The target is a transmembrane serine/threonine-protein kinase from Mycolicibacterium, possibly just one domain of it.

Target sequence: MTKLTRRILGGCAAAVVVLTGAACTHSVEGSAVYAPEVPRDDLPLVKIAELRDLIPTADEARTVVEAPNLIYLLAYTKPDSLPPDMLSEPECASAVIPNDASAYRGSGYAAVYGRLADDLRSHRISTGVAAFAGAQEAHEWVTQQVDRWRDCTDRTLTISLNGQELQWKTSGPTRAEGVHVLLRRQEGTDYACSRGVAARSNVAADVLVCGRNPEAVNPQAGKLANLMLSKIGD

Starting binder sequence: MKLKKILVEILLEALEDNPELDPEKVKKALKDYFDDEDLTENEIADAFYKELKKLYPKITLKKFKKIIKDIMRKIKIDFNVVKPD

The predicted pose of the binder on its target:
């Protein structure tokens, strides 16, 4: 009975489903060492109703992105998608928008909450958070986004909108303030956006920072993500 | 203030896909709700539902929900992918 739960179950004659295919004829040690990715959670879990408490105040956001006239426009509570055929490489939607529905599909997320802010000049941000069942799921979600972004970097992504084609050149992902960030710059302009993701406890931060200073947006996305996650346990 | 004006313009533009709706009647009815700069997505949706239902009492719940979803989606898409002027 206890031998069915042992880690050393290899390709043996047991009636249990074979875990290893072509390698089952090797030694009884057919299983790899399973070092789990360690989602440690010595912080409280964030409840769905508490997600909104993680969003920066208007003054906090203004300070981080250096935009004294920034105001929140609206909040969102559900993932969303770009329309079909709008993005030249649909698999890269998470590199372009926060709160992307394809990024959350199958992730086991419980809820999202975020807000859009604008200063009517050059600054736009999205401050989003997602709740998962536990820290492992939030961490795995962040890892999946970064892995997707690696397939979407160092290229031009085209957005087709209203008869126009908008060209975005991606670079990264890199780390800013310990946060995973991906830069996209609009071709022929000084306008750039940074996508940022990080996890803490059962929460993933999912941010966008746009402005006319391409060198500033990655650090600002990192600071926003960390600011939100630092509120956990308050 | 200025951001409320932009939101109204985006909402009116999205109504172009609903020719049975008169954009100027909708604009006039929504003016007081969009003077509040701190409205959430849900509060905007609730305000729009209240006014749209008054103006067009025969609009079905299904069509109304589609209109709201399309408007909110267009606002969020524009925000995420269009450089501001």
């Amino acid at each position: 009975m206890t031998k069915l739960t042992r880690r050393i179950l290899g390709g043996c004659a047991a009636a249990v489903v074979v875990l290893t295919g072509a390698a089952c004829t090797h030694s009884v040690e057919g299983s790899a060492v399973y070092a789990p990715e360690v989602p440690r959670d010595d912080l409280p879990l964030v409840k769905i109703a508490e997600l909104r408490d993680l969003i920066p105040t208007a003054d906090e956001a203004r300070t981080v992105v250096e935009a004294p006239n920034l105001i929140y426009l609206l909040a969102y509570t559900k993932p969303d998608s770009l329309p079909p055929d709008m993005l030249s490489e649909p698999e890269c939607a998470s590199a372009v928008i926060p709160n992307d529905a394809s990024a959350y599909r199958g992730s086991g997320y419980a809820a999202v909450y975020g807000r859009l802010a604008d200063d009517l000049r050059s600054h736009r941000i999205s401050t989003g958070v997602a709740a998962f069942a536990g820290a492992q799921e939030a961490h795995e979600w962040v890892t999946q986004q970064v892995d997707r972004w690696r397939d979407c970097t160092d290229r031009t992504l085209t957005i087709s909108l209203n008869g126009q084609e908008l060209q975005w050149k991606t670079s990264g992902p890199t780390r800013a303030e310990g946060v995973h960030v991906l830069l996209r710059r609009q071709e022929g302009t000084d306008y750039a956006c940074s996508r940022g993701v990080a996890a803490r406890s059962n929460v993933a931060a999912d941010v966008l920072v746009c402005g006319r200073n391409p060198e500033a947006v990655n650090p600002q996305a990192g600071k926003l993500a960390n600011l939100m996650l630092s509120k956990i346990g308050d | 203030m200025k951001l409320k004006k932009i939101l109204v313009e985006i909402l009116l533009e999205a109504l172009e896909d609903n020719p049975e709706l008169d954009p100027e009647k909708v604009k006039k009815a929504l003016k007081d709700y969009f003077d509040d700069e701190d409205l959430t997505e849900n509060e905007i949706a609730d305000a729009f539902y209240k006014e749209l239902k008054k103006l067009y009492p025969k609009i079905t719940l299904k069509k109304f929900k589609k209109i709201i979803k399309d408007i909110m989606r267009k606002i969020k898409i524009d925000f995420n992918v269009v450089k501001p002027d």

All structures and binding effects here are computed rather than measured, so they may be mistaken.

Does F79R improve the binder's fit to the target?

Prediction: No, binding is about the same. The mutation trades an aromatic ring for a positive charge in the binder's fourth helix. Neither version settles into a reliable position on the target, so there are no contacts to compare. The starting sequence remains the best design so far.

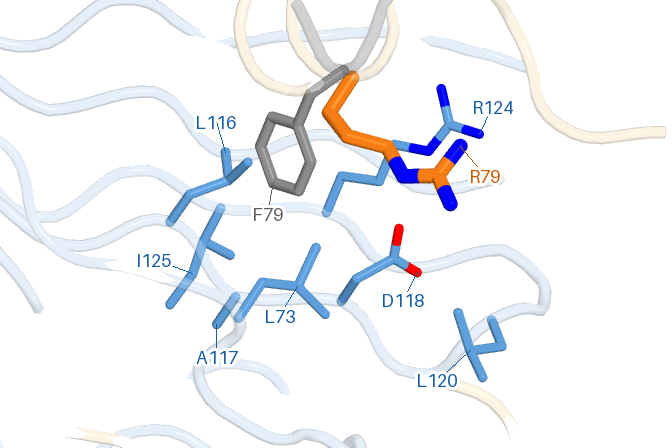
F79R with target Leu116, Asp118 and Arg124, showing the old side chain in gray, the new one in orange and target residues in blue. In every panel, a dashed line is a polar contact in that particular model; the discussion ignores those that don't recur across predictions.

Would the binder bind better or worse after D35Q+V81F?

Prediction: Better. A defined complex now appears. Phe81, in the fourth helix, nestles among target Leu82, Val96, Ile97, Ile159, Trp168 and Arg184, and its backbone hydrogen-bonds to Gln186. In a binder loop, Gln35 rests against target Ile71. A large ring plausibly fills that mostly hydrophobic pocket better than valine, though either mutation could contribute. Both are kept.

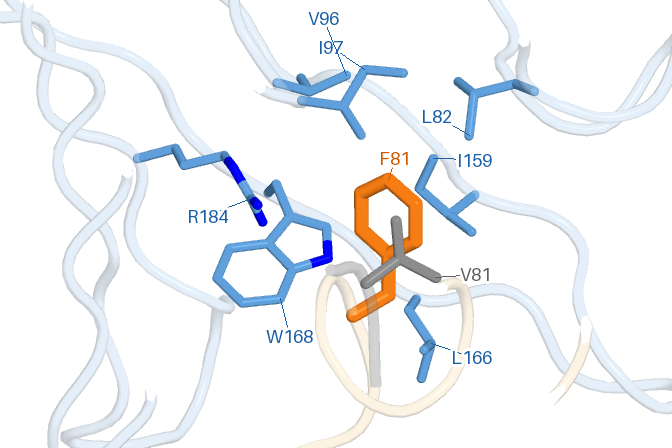
V81F among target Leu82, Val96, Ile97, Ile159 and Trp168.

Does Q35H+E41L compromise binding relative to the best design so far?

Prediction: No, it roughly matches it. His35 gives up the contact with target Ile71. In the third helix, Glu41 only grazes target Ala75, whereas Leu41 makes a backbone-to-backbone hydrogen bond with target Leu73. Small gains and losses may cancel, and neither mutation is kept.

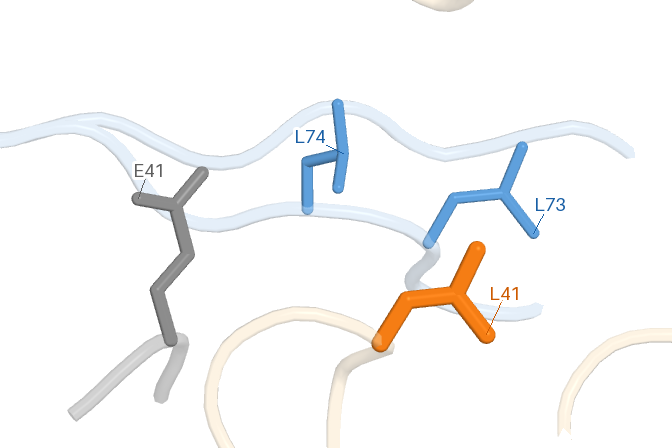
E41L near target Leu73 and Leu74, with the old binder overlaid on the new pose.

Would L30K+D38E make a stronger or a weaker binder?

Prediction: Weaker. The mutant has no dependable placement on the target. Beforehand, binder Leu30 in the second helix only brushes target Leu73, and loop residue Asp38 only brushes target Arg115. Such faint contacts explain little, though a lysine may be unwelcome beside a leucine. The pair is dropped.

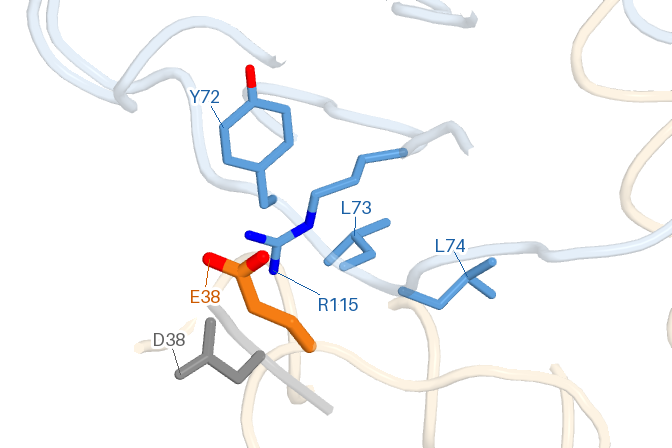
D38E near target Tyr72, Leu74 and Arg115, with the mutant overlaid on the earlier design's pose.

Is the K27L+I77L+F81V mutant a better binder than the best design so far?

Prediction: No, it is far poorer, and the complex is no longer well defined. Binder Lys27 loses its salt bridge to target Asp118, the isoleucine lying against target Pro83, Met86 and Leu161 changes shape, and the ring at binder position 81 leaves its pocket. That last loss is a natural suspect, but the effects cannot be separated. None is kept.

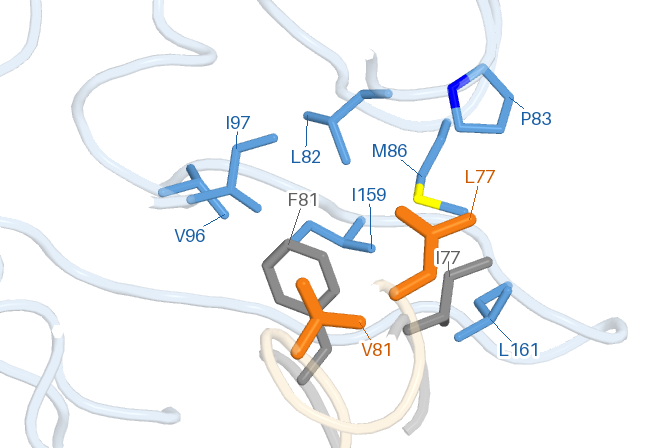
F81V and I77L with target Pro83, Met86, Val96, Ile97 and Leu161.

Is D38A+M72F a gain or a loss for binding?

Prediction: Seemingly a gain. Where Asp38 hardly reaches target Arg115, Ala38 tucks against Tyr72, Leu74, Ala75 and Arg115. In the fourth helix, binder Phe72 leans on target Leu74, which methionine only skims. Both changes suit a largely nonpolar patch. Binder Asp36 also gains a salt bridge to target Arg62, while the backbone hydrogen bonds to Arg115 and Gln186 disappear. This becomes the best design so far.

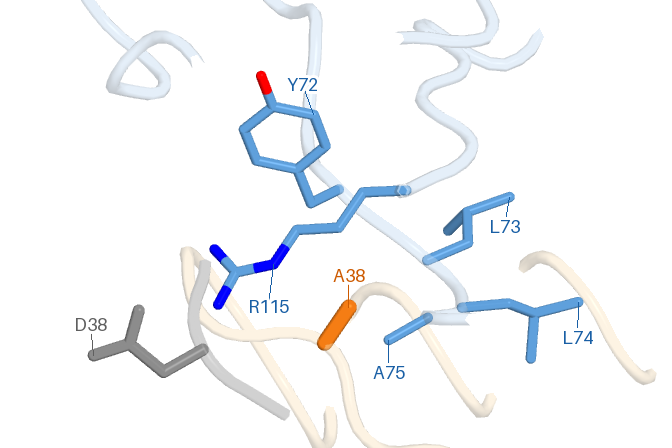
D38A with target Tyr72, Leu74, Ala75 and Arg115, with the old binder overlaid on the new pose.

Does T40V+E41A+V82I improve complementarity at the interface?

Prediction: No, binding worsens sharply, and the model cannot place the mutant with confidence. Before the change, binder Thr40 sits against target Ala75, Glu41 just reaches it, and the backbone of loop residue Val82 hydrogen-bonds to target Arg124. These contacts do not explain so large a drop from modest substitutions. The mutant is set aside.

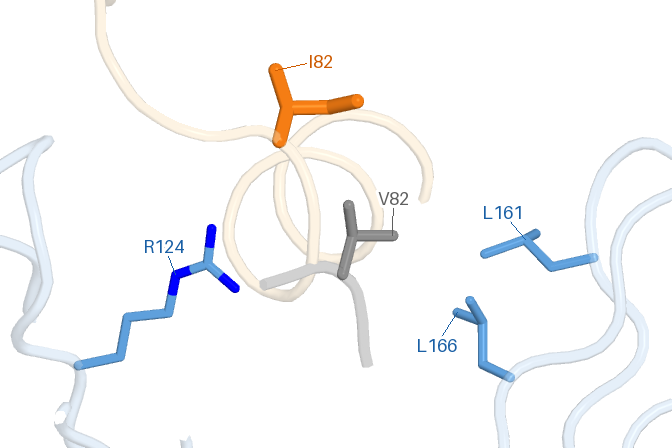
V82I near target Arg124, Leu161 and Leu166, with the mutant overlaid on the earlier design's pose.

Would binding be better or worse with T40V+F79Q+F81V?

Prediction: Much worse, again with no trustworthy pose. The binder gives up two rings: Phe79, which lies across target Leu116, Ala117, Arg124 and Ile125, and Phe81 in the hydrophobic pocket. It also loses the hydroxyl of Thr40, beside target Ala75. T40V and F81V have each now appeared in two large losses, though never alone. Nothing carries forward.

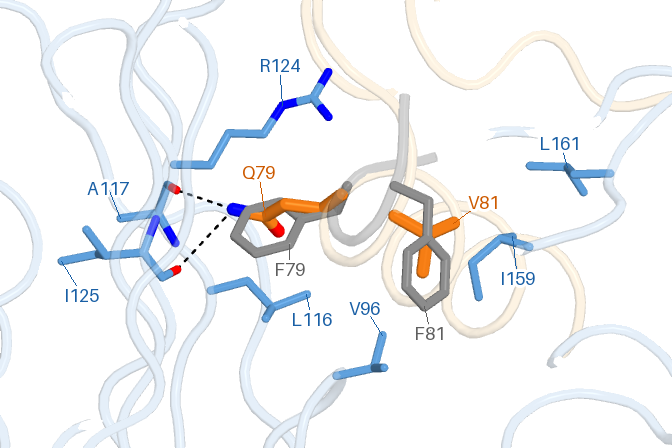
F81V and F79Q with target Val96, Leu116, Arg124, Ile125 and Ile159.

Does I75V+F79T+N80Y compromise binding?

Prediction: No, it is an improvement. All three sit in the fourth helix. Val75 keeps the contact with target Leu74. Thr79 covers less surface than phenylalanine but retains target Leu116 and the backbone hydrogen bond to Arg124. Tyr80 keeps asparagine's contact with target Ile97 and its backbone bond to Arg184, and extends to Pro98 and Leu208.

That extra nonpolar coverage is a plausible source of the gain. Binder Arg73 may help too, as it now forms a salt bridge with target Asp80 and a hydrogen bond to the Ser81 backbone. All three mutations are kept.

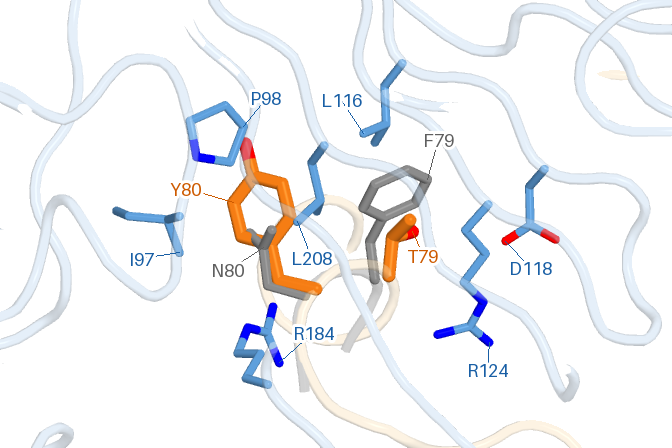
F79T and N80Y with target Ile97, Pro98, Leu116, Arg124 and Leu208.

Would you call K27M+K76L+F81M a stronger or a weaker binder?

Prediction: Much weaker. Met27 still meets target Leu73 but loses Leu120 and the salt bridge to Asp118. Leu76 reaches target Leu116 at the cost of Tyr76 and the salt bridge to Asp80. Met81 stays in the pocket, gaining target Met86 and losing Arg184. The new nonpolar contacts apparently cannot replace both charge pairs and a rigid ring, so the mutant is dropped.

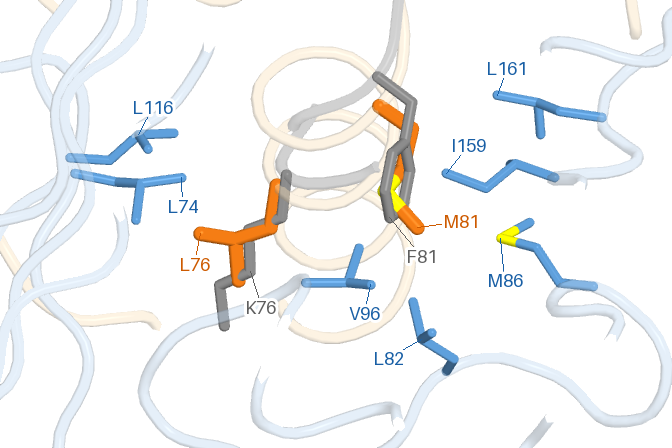
F81M and K76L with target Leu74, Leu82, Met86, Val96 and Leu116.

Does I77Y+T79D bind better than the best design so far?

Prediction: No, it is a far poorer binder. Tyr77 adds target Leu82, Ile97 and a hydrogen bond to the Ser81 backbone, but loses Leu161. Asp79 forms a salt bridge with target Arg124, yet leaves Leu116 and sits near the like-charged Asp118. Meanwhile, binder Asp78 loses its own salt bridge and backbone bond to Arg124. The new contacts seem to displace useful old ones, and neither mutation stays.

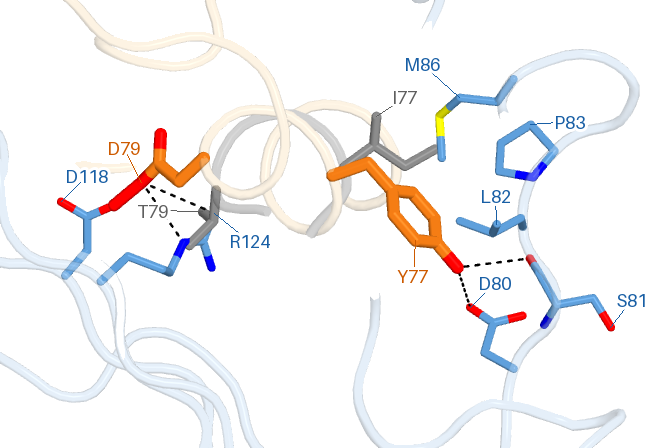
I77Y and T79D with target Ser81, Pro83, Met86, Asp118 and Arg124.

Does A38E+E41Y+I77L count as a gain or a loss?

Prediction: Seemingly a loss. Glu38 makes a salt bridge to target Arg52 and a hydrogen bond to Tyr113, but abandons Tyr72 and Leu74, and binder Glu43 loses its own bridge to Arg52. Tyr41 finds no lasting partner, while Leu77 touches the same residues as isoleucine. Both mutants with Glu38 fare worse, hinting that this spot prefers something small and nonpolar. The best design so far stands.

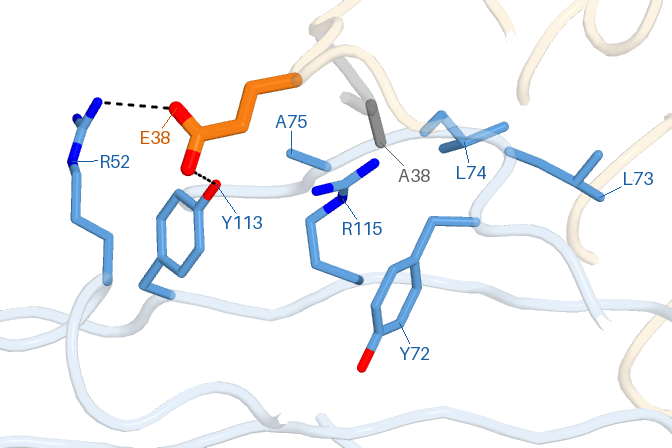
A38E with target Arg52, Tyr72, Leu74, Tyr113 and Arg115.

Does L39M+K76D+T79Y give a better fit to the target?

Prediction: No, binding worsens greatly. Met39 preserves the loop's backbone hydrogen bond with target Ala75. Tyr79 spreads over more of the target, adding hydrogen bonds to the backbones of Ala117 and Ile125. Asp76, however, loses target Tyr76 and the salt bridge to Asp80, and only grazes Leu74 and Leu116. Reversing the charge near an acidic target residue is the likeliest cost. All three are discarded.

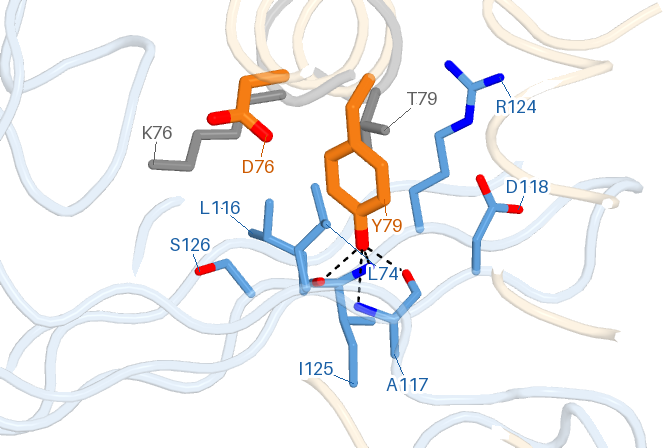
T79Y and K76D with target Leu74, Leu116, Ala117, Arg124 and Ile125.

Would the binder do better or worse after K31D+D36W?

Prediction: Far worse, apparently. In the second helix, Asp31 loses lysine's contact with target Ile71, perhaps because it is too short. Trp36 loses target Ala58 and the salt bridge to Arg62, and finds nothing in return. Binder Leu30 and Ala38 also slip off target Leu73 and Tyr72, suggesting that this whole side of the interface is disturbed. Neither mutation is kept.

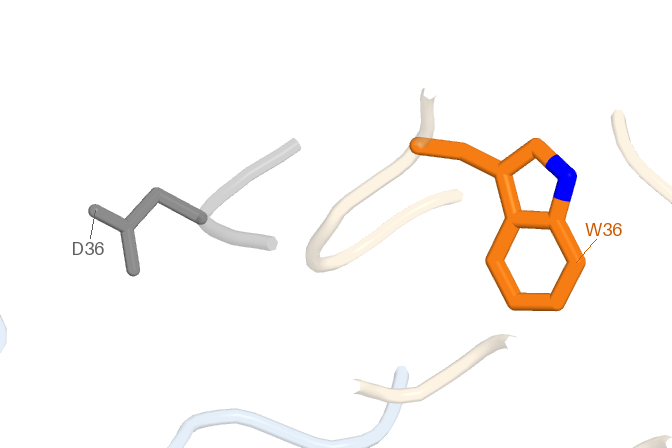
D36W with the old binder overlaid on the new pose and no target residue near enough to draw.

Does I77M+T79E compromise binding relative to the best design so far?

Prediction: No, it about matches it. Met77 swaps target Pro83 for Leu82 while holding Met86 and Leu161. Glu79 gains a salt bridge to target Arg124, perhaps offset by the nearby negative charge of Asp118. Unlike the shorter aspartate, it keeps Leu116 and the backbone bond to Arg124, which may be why it is tolerated. The best design so far is unchanged.

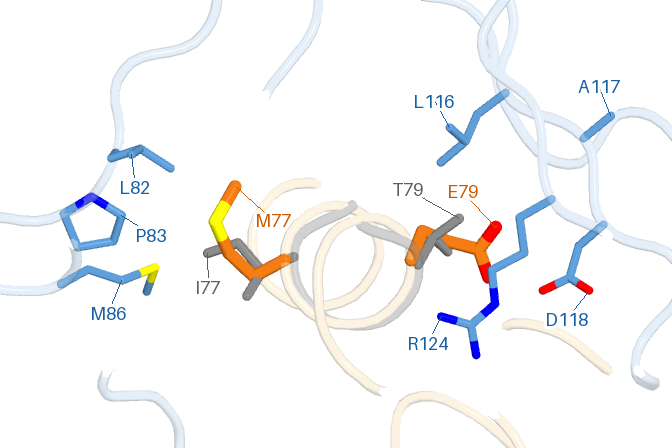
T79E and I77M with target Leu82, Met86, Leu116, Asp118 and Arg124.

Would E43V+R73K+Y80L leave the binder stronger or weaker?

Prediction: Weaker. Val43, in the third helix, cannot keep the salt bridge to target Arg52. Lys73 preserves arginine's bonds to target Asp80 and Ser81. Leu80 holds target Ile97 and Pro98 but falls short of Leu208. The lost charge pair and the smaller side chain at position 80 could both matter, and the mutant is dropped.

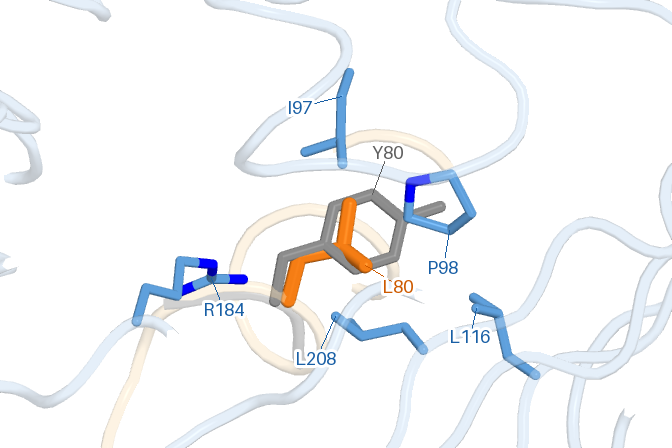
Y80L with target Ile97, Pro98, Arg184 and Leu208.

Is the D36G mutant a better binder than the best design so far?

Prediction: Yes, it is the better binder. Gly36 gives up target Ala58 and the salt bridge to Arg62, and only lightly touches Ile71 and Tyr72. The contacts do not explain the gain, but glycine may let the loop bend more comfortably than aspartate or tryptophan does. Since this mutation comes alone, that salt bridge is evidently dispensable in the model. D36G is kept.

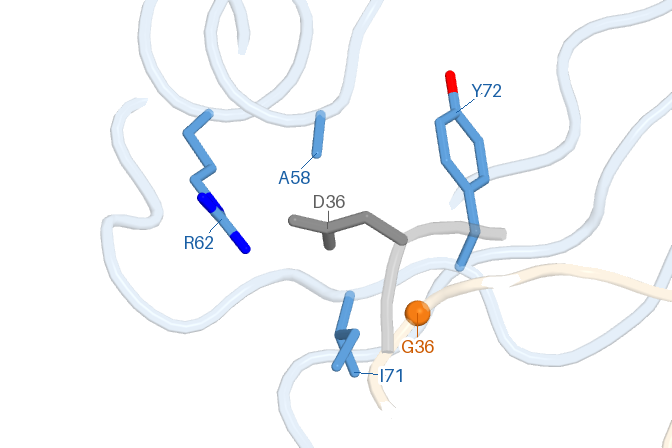
D36G with target Ala58, Arg62, Ile71 and Tyr72.

Is Y49F a gain or a loss for binding?

Prediction: Seemingly neither. This third-helix position makes no stable contact with the target as tyrosine or as phenylalanine, so removing the hydroxyl has little to affect. Tyr49 stays.

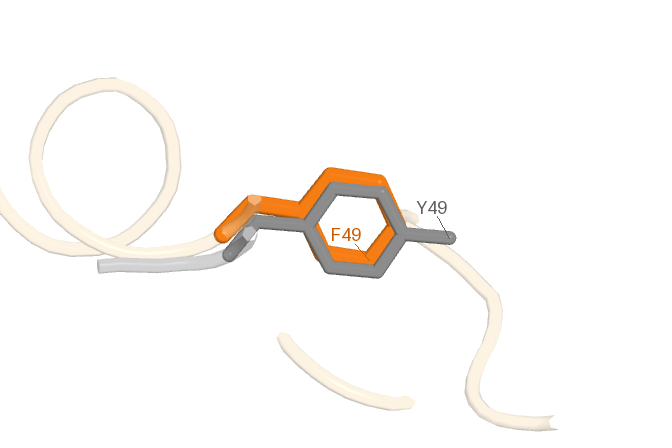
Y49F, with no target residue near enough to draw.

The best design overall carries D35Q+D36G+D38A+M72F+I75V+F79T+N80Y+V81F. It is predicted to bind far better than the starting sequence, with a confidently modelled interface.

Final binder sequence: MKLKKILVEILLEALEDNPELDPEKVKKALKDYFQGEALTENEIADAFYKELKKLYPKITLKKFKKIIKDIFRKVKIDTYFVKPD

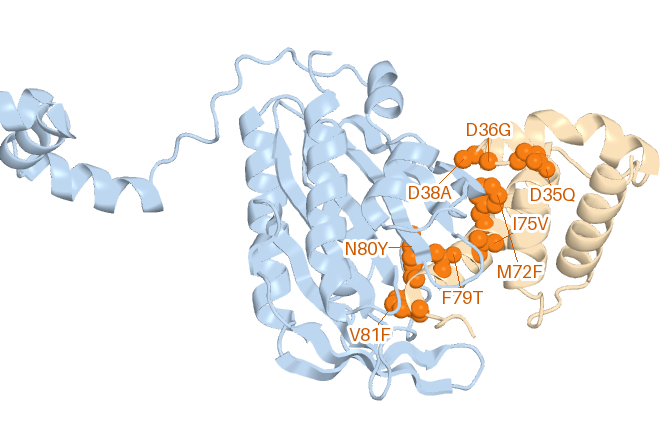
The whole final complex, with the target in pale blue, the binder in pale orange and side chains that differ from the start as orange spheres.

The predictions favor a binder that grips this target with its fourth helix and the loop after it, though most mutations came in groups and individual roles are inferred. Aromatic rings suit binder positions 80 and 81: tyrosine across target Ile97, Pro98 and Leu208, and phenylalanine in the pocket of Leu82, Val96, Ile97 and Ile159. Position 77 suits a medium hydrophobic side chain against target Met86 and Leu161. Position 79 needs no ring, and threonine keeps it against target Leu116. Target Arg124 ties this stretch down, bonding to the binder backbone at 78, 79 and 82 and pairing with Asp78.

A second patch, from target Ile71 to Ala75, favors nonpolar side chains at binder positions 30, 72 and 75, alanine at 38 and a flexible glycine at 36. Positive charge suits binder position 27, opposite target Asp118, and positions 73 and 76 near target Asp80, although the Asp80 salt bridges are absent from the final model.

The predictions argue against replacing Phe81 or Tyr80 with smaller side chains, removing the lysines at 27, 31 and 76, or putting tryptophan at 36 or glutamate at 38. They also counsel against chasing a new salt bridge that displaces existing contacts.